# Fitting two helices to a tick lipocalin

How does a small protein grip a surface that mixes oily rings with charges of both signs? It must cover the rings without stranding a charged group away from water or a partner. That is the problem posed by this site on a putative lipocalin from Rhipicephalinae ticks, and the binder is a 65-residue miniprotein with two helices.

Target sequence: MISVALFLCVLTVVKAGPRAPTTDYAEDSHFYAEQNLSVLIAIEEPLFVKQRNYKTNTTLTCLSATKIGDLGNNQYNYTLKARSGTINISYPVTMTANKTGNHTTYNAVIYKEDPDEPEMNHKIVTMNDNHTCFVLVRAKENSTHECFIVVTASSAKQDIPRRCQQVYDFYCPGNSTVLYNENCTA

Starting binder: MTEREIEIEAEKIKTAFEMHTLMLLHGAVLKADDDGTIPPEEAERLLTETKDAFHAAMRTMPALN

Computed backbone of the complex, before any changes:
Amino acid sequence: MISVALFLCVLTVVKAGPRAPTTDYAEDSHFYAEQNLSVLIAIEEPLFVKQRNYKTNTTLTCLSATKIGDLGNNQYNYTLKARSGTINISYPVTMTANKTGNHTTYNAVIYKEDPDEPEMNHKIVTMNDNHTCFVLVRAKENSTHECFIVVTASSAKQDIPRRCQQVYDFYCPGNSTVLYNENCTA
Amino acid sequence: MTEREIEIEAEKIKTAFEMHTLMLLHGAVLKADDDGTIPPEEAERLLTETKDAFHAAMRTMPALN
């Protein structure tokens, strides 16, 4: 039996504000320190997508991003590369820094994953202490968490660091597609 | 609001607090693991248990809608 005091506390929470606390790792202030975009943007070596839990219209592999430069106004140029069979694809993209929820520092980037797709917001969920792996989630209306893990090129042949793997497994539902192999080049 | 609607809303809030607590606990275990303050085998067990509990709670949330 719930005590009268506990029951009344529940009713007060319902009436006074948001009905429930966040269950979103990417928007809880306890994890903001793991979500600082400046760490990701500072990386100059290529970043490879190791795996993702969502399907796309294409069968591209060896997805990578390499910073070209800082455009100012919280915008950055990157070269996105991919492989379609034996064909190498490369094109520039502008990534715009963004703040979501109650973040006071930049935690996200807005960009197009494909020239024919709309811009999407991509939030950092976590990163490891060595700054060699990052878990990102892309925003999609009324969807489950669509996530991917990126790693630095220098660490790409190694297993995904435990922190990134564990947070990904916690936050990102469904089966994953592995997009990186040892023959991938940036 | 009807009595039934209040009961459903209370269950949603209860479940959300359980999920929130498990998320924070999972994060705290990861922090302790990063810092080396708990044995790796214990970290793995706690990470699995908190993840499984979080996902079990999440599965009940659609039934409350």

Every structure and outcome here is a computed prediction, with no affinity measured. Each variant is compared with the reference, the best design so far. Edited residues always belong to the binder, and their contact partners to the target.

## The two helical faces

True or false: Ala16→Val, Leu24→Phe, Lys31→Glu and Glu44→Arg together weaken predicted binding? On helix 1, Ala16 rests on Ala20 and Pro21, Leu24 on His30 and Phe31, and Lys31 grazes Arg163. On helix 2, Glu44 forms a salt bridge with Arg162 and a hydrogen bond with Gln166.

True, the variant is predicted to be weaker. Val16 makes only glancing contact, Phe24 keeps His30 alone, Glu31 sits near the target's like-charged Glu34, and Arg44 has no steady partner. Any of these could outweigh the contacts gained near the target's N-terminus.

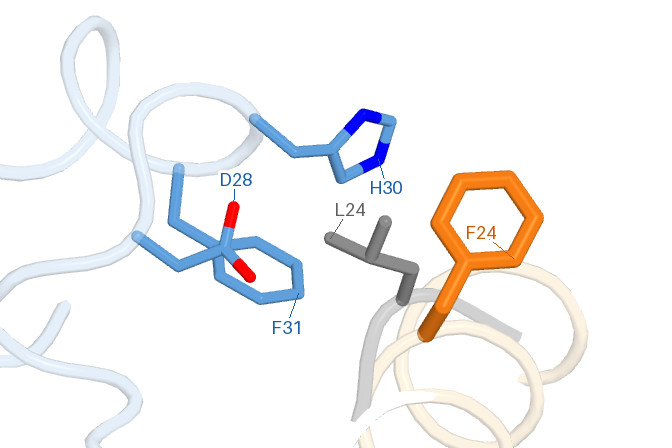
Leu24→Phe beside the target's His30 and Phe31, with the old side chain gray, the new one orange and target residues blue. Dashes in these pictures mark polar contacts in a single prediction; the text follows the consensus of the predictions, so the two can differ.

What does His55→Met do to modelled binding? His55 lies against Phe170 and hydrogen-bonds to its backbone.

It leaves binding about the same in the model, and the reference stays. Methionine gives up the hydrogen bond but keeps the packing, which suggests that this bond is dispensable.

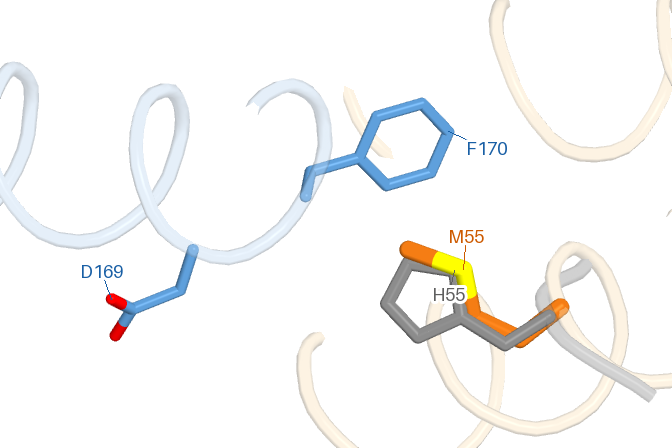
His55→Met beside the target's Asp169 and Phe170.

Which direction does predicted binding move with Phe17→His, Thr21→Asp, Glu41→Ala and Lys51→Arg? Phe17 touches Pro21, Lys51 lies along Asp169 and Phe170, and the other two have no steady partners.

Upward, and all four edits enter the reference. His17 and Arg51 keep their predecessors' partners, while Asp21 and Ala41 still have none. The pose shifts, with the binder's Ile13 reaching Pro18 and its His20 losing a hydrogen bond to Thr22's backbone. Arginine's flat, positive tip may suit an acid beside a ring, but no edit can be credited alone.

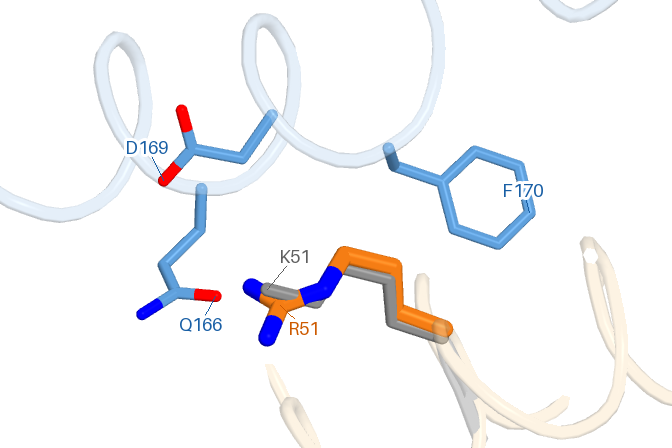
Lys51→Arg beside the target's Gln166, Asp169 and Phe170.

## Along the target helix from Arg162 to Phe170

True or false: Asp33→Glu with Arg51→Trp lowers predicted affinity? Asp33, on helix 1, makes a salt bridge with Arg162, while Arg51 covers Asp169 and Phe170.

True, and the predicted drop is large. The model cannot place this variant reliably. One edit merely lengthens an acid, whereas the other swaps a flexible cation for a bulky ring system, making tryptophan the likelier, though unproven, cause.

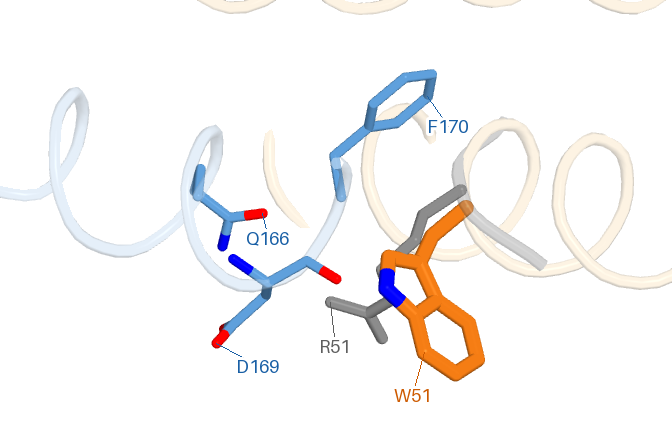
Arg51→Trp, overlaid on the earlier pose, with the target's Gln166, Asp169 and Phe170.

How does Asp33→Gln alone affect computed binding? The aspartate both leans on Arg162 and pairs with its charge.

It impairs computed binding. Glutamine still touches Arg162, but a neutral amide cannot form the salt bridge. The negative charge appears to matter beyond simply filling the space.

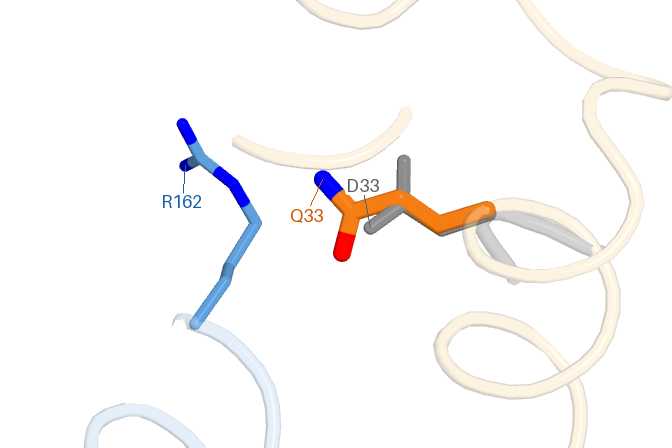
Asp33→Gln beside the target's Arg162, with the old binder overlaid on the new pose.

Which way does predicted binding go with Asp33→Glu and Arg51→Asn? Again, the original residues meet Arg162 and the Asp169–Phe170 pair, respectively.

Downward. Glu33 preserves the salt bridge, but the shorter Asn51 touches only Phe170. The pose shifts, drawing the binder's His26 to Gln166 and Val167 while contacts with Pro18, Ala20 and Arg163 disappear. Position 51 may need length and positive charge, although Glu33 is never tested alone and could share the blame.

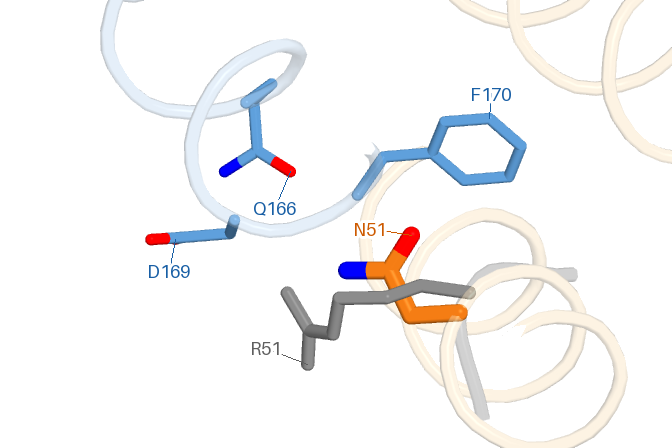
Arg51→Asn beside the target's Gln166, Asp169 and Phe170.

True or false: Glu44→Phe with His55→Phe makes a weaker binder in the model? Glu44 engages Arg162 and Gln166, and His55 holds Phe170.

True, the modelled binding is much weaker. Phe44 only brushes Gln166, Phe55 packs on Phe170 without a hydrogen bond, and the pose moves. Since methionine at 55 shed that bond harmlessly, the missing acid at 44 is the stronger suspect.

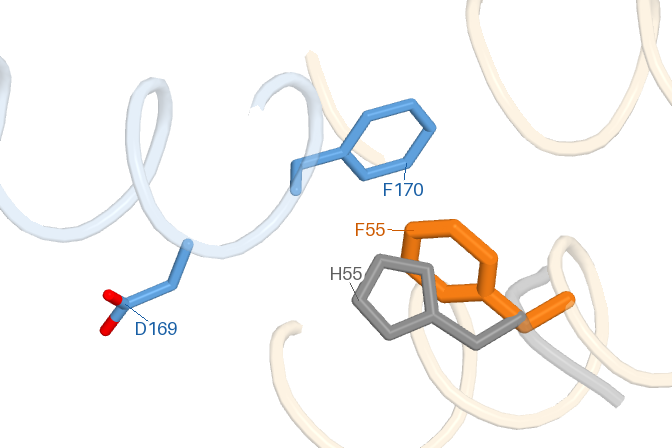
His55→Phe beside the target's Asp169 and Phe170.

What happens to predicted binding with His55→Arg? The histidine contacts Phe170 through both packing and a backbone hydrogen bond.

The prediction worsens. Arginine hydrogen-bonds to Asp169's backbone and reaches Pro173, but leaves Phe170, and the binder's His26 loses Gln166. A long, charged side chain seems to fit here less well than histidine or methionine.

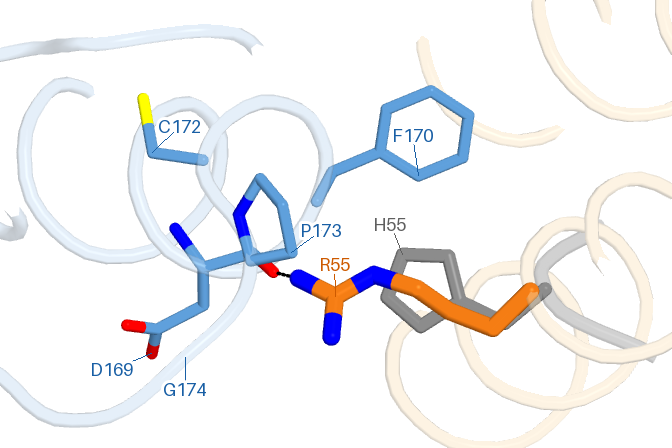
His55→Arg beside the target's Asp169, Phe170 and Pro173.

## The aromatic patch and helix 1

Where does expected binding go with Met19→Phe, Glu44→Thr, Arg51→His and Phe54→Ile? Met19 touches Thr23, Glu44 engages Arg162 and Gln166, Arg51 spans Asp169 and Phe170, and Phe54 meets Thr23 and Phe170.

Sharply downward in the prediction, with no dependable pose. The edits remove an acid and alter two side chains around the target's Phe170 at once, so the damage cannot be apportioned.

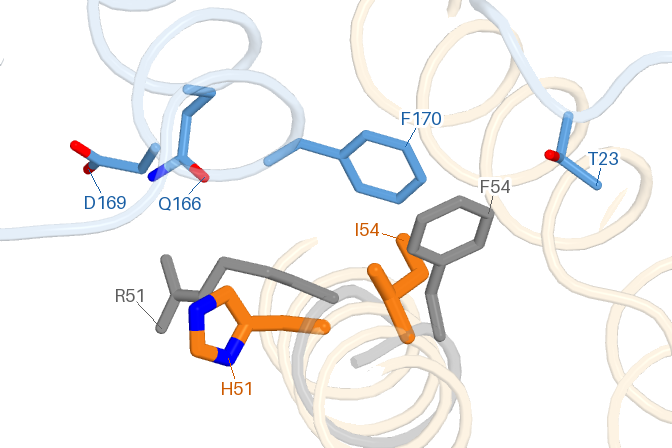
Arg51→His and Phe54→Ile, overlaid on the earlier pose, with the target's Thr23, Gln166, Asp169 and Phe170.

True or false: Glu9→Thr, Met23→Phe, Leu24→Asn and His55→Leu weaken computed binding? Glu9 has no steady partner. Met23 nestles among Thr23, Asp24, Tyr25, Asp28, Phe31 and Phe170, while Leu24 covers His30 and Phe31, and His55 holds Phe170.

True, computed binding falls steeply, and no trustworthy pose emerges. A rigid ring may not fit where methionine bends, and polar asparagine is a poor substitute for leucine against aromatic rings. Neither explanation is tested separately.

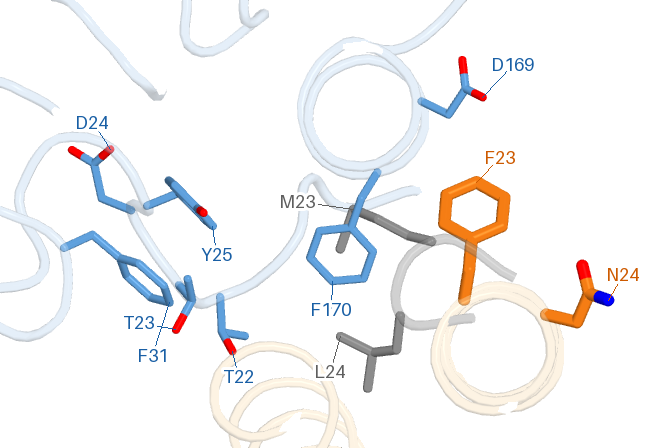
Met23→Phe and Leu24→Asn, with target residues including Thr23, Tyr25, Phe31 and Phe170.

What does Glu3→Pro do to predicted binding? Glu3 sits at the start of helix 1, without steady target contact.

It enhances predicted binding, and Pro3 joins the reference. The proline has no partner either. Elsewhere, the binder's His55 gains Pro173, while its Ile13 loses Pro18 and its Ala16 loses Ala20. Proline often suits a helix's first turn, but the contacts do not explain the gain.

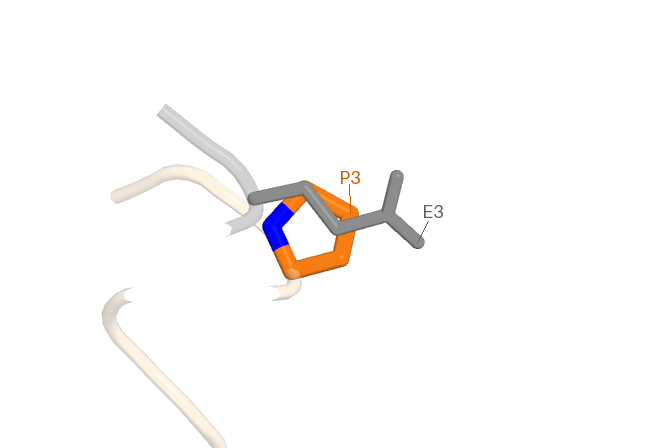
Glu3→Pro, with no target residue close enough to draw.

Which direction does modelled binding take with Ile6→Val, Ile13→Leu, Asp34→Pro and Leu47→Ser? The isoleucines graze Val10 and Ala20, respectively, Asp34 pairs with Arg163, and Leu47 rests on Gln166.

Far downward, the model says. Val6 has no steady partner, Leu13 packs on Pro18 and Ala20, and Ser47 keeps Gln166. Pro34 forfeits its salt bridge, and the binder's Glu44 also loses its bridge to Arg162. Those broken charge pairs, perhaps with proline distorting the helix, could outweigh the added packing.

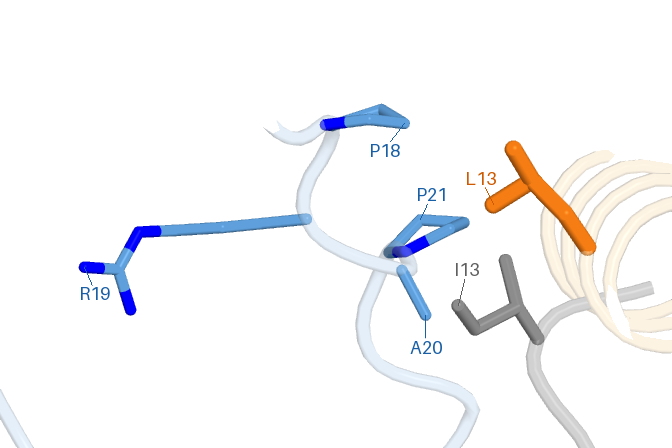
Ile13→Leu beside the target's Pro18, Arg19, Ala20 and Pro21.

True or false: Gly27→His with Pro62→Lys reduces predicted affinity? Gly27, on helix 1, scarcely reaches Phe31, and Pro62, on helix 2, has no steady partner.

False, predicted affinity rises, and both edits enter the reference. His27 packs against Phe31 and Glu34 and hydrogen-bonds to the latter, while Lys62 remains unpartnered. Histidine plausibly fills a gap with a ring that suits both neighbours, though removing the proline could also help. The gain comes despite the binder's Lys31 now sitting near the positive Arg163.

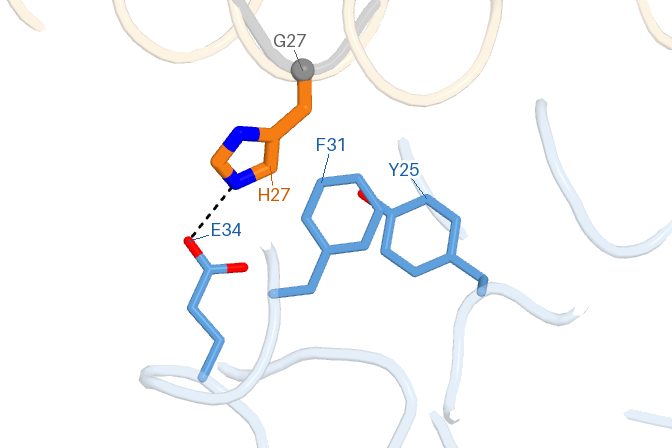
Gly27→His with the target's Tyr25, Phe31 and Glu34, the old binder overlaid on the new pose.

How does Leu25→Ala affect expected binding? Leu25 lies on helix 1 and makes no steady target contact.

Expected binding barely shifts, so the reference keeps leucine. Alanine has no partner either, and probably maintains the helix equally well.

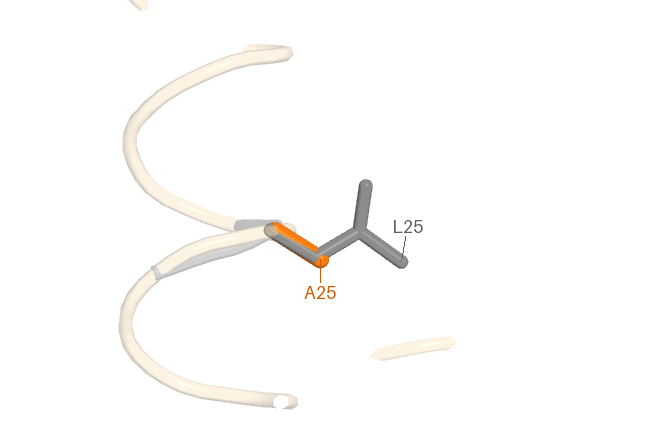
Leu25→Ala, with the old binder overlaid on the new pose and no target residue close enough to draw.

## The middle of helix 2

Which way do Glu44→Ala and Leu47→Lys move predicted binding? Glu44 pairs with Arg162, and Leu47 lies against Gln166.

Steeply downward. Ala44 loses steady contact, and Lys47, though still on Gln166, brings a positive charge near Arg162. The binder's Asp34 picks up a bridge to that arginine, but its Met23 loses Phe31. Trading attraction for repulsion is a likely cause.

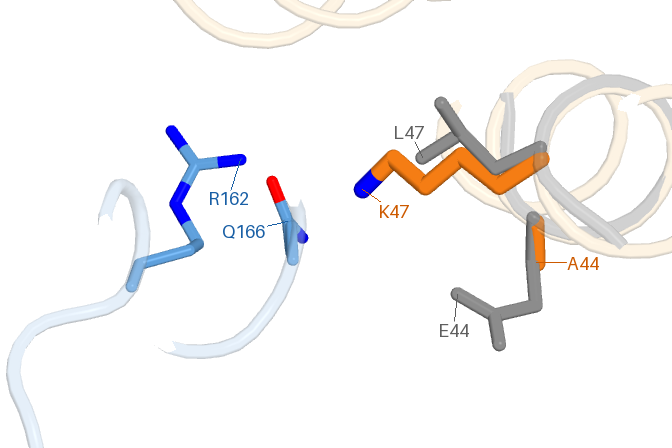
Glu44→Ala and Leu47→Lys with the target's Arg162 and Gln166, the old binder overlaid on the new pose.

True or false: Thr50→Gly weakens binding in the model? Thr50 only brushes Phe170.

True, and the modelled loss is large. Gly50 still grazes Phe170, and little else changes beyond the binder's Ile13 leaving Ala20 and its Lys31 leaving Arg163. The contacts hardly account for this, but glycine's flexibility may destabilize helix 2.

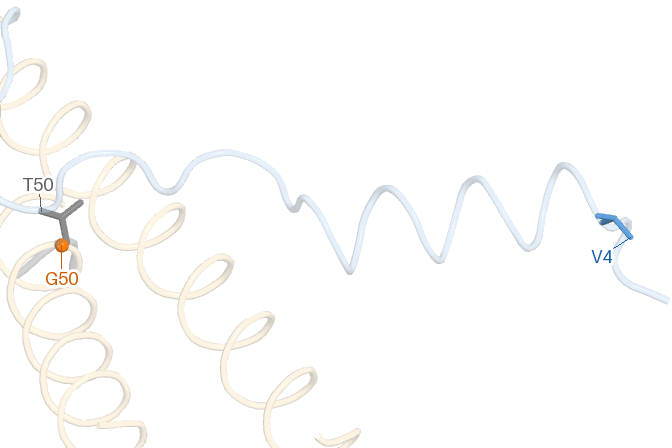
Thr50→Gly, shown with the target's Val4.

## What this target wants

The best design carries Glu3→Pro, Phe17→His, Thr21→Asp, Gly27→His, Glu41→Ala, Lys51→Arg and Pro62→Lys. It is predicted to bind far better than the start, with a confidently modelled interface.

Final binder: MTPREIEIEAEKIKTAHEMHDLMLLHHAVLKADDDGTIPPAEAERLLTETRDAFHAAMRTMKALN

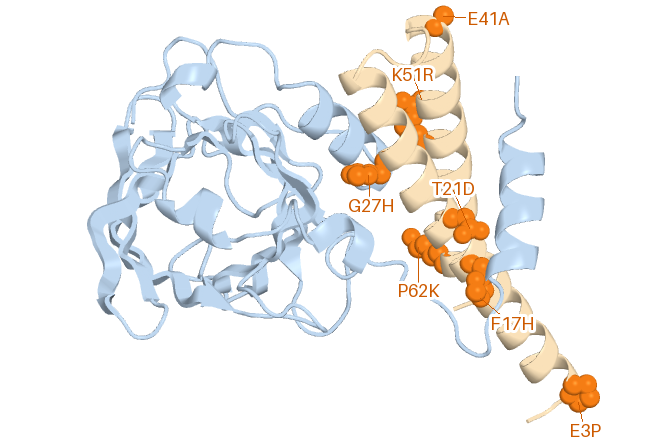
The final complex, with the target pale blue, the binder pale orange and side chains that differ from the start as orange spheres.

The predictions favor acids facing the target's arginines: binder Asp33 and Glu44 for Arg162, and Asp34 for Arg163. Only position 33 is tested alone, but every variant replacing Glu44 fares worse. In the final model, the binder's Asp21 and Lys31 also pair with the target's Lys15 and Glu34, respectively.

Around the target's Phe31 and Phe170, the predictions favor keeping the binder's flexible Met23, nonpolar Leu24 and aromatic Phe54, with histidine at 27 and arginine at 51, though these preferences all rest on combined edits. Binder position 55 accepts histidine or methionine, and proline suits position 3.

The predictions argue against neutralizing the binder's acids at 33, 34 and 44, placing a positive charge near the target's Arg162, and introducing arginine at binder position 55 or glycine at 50.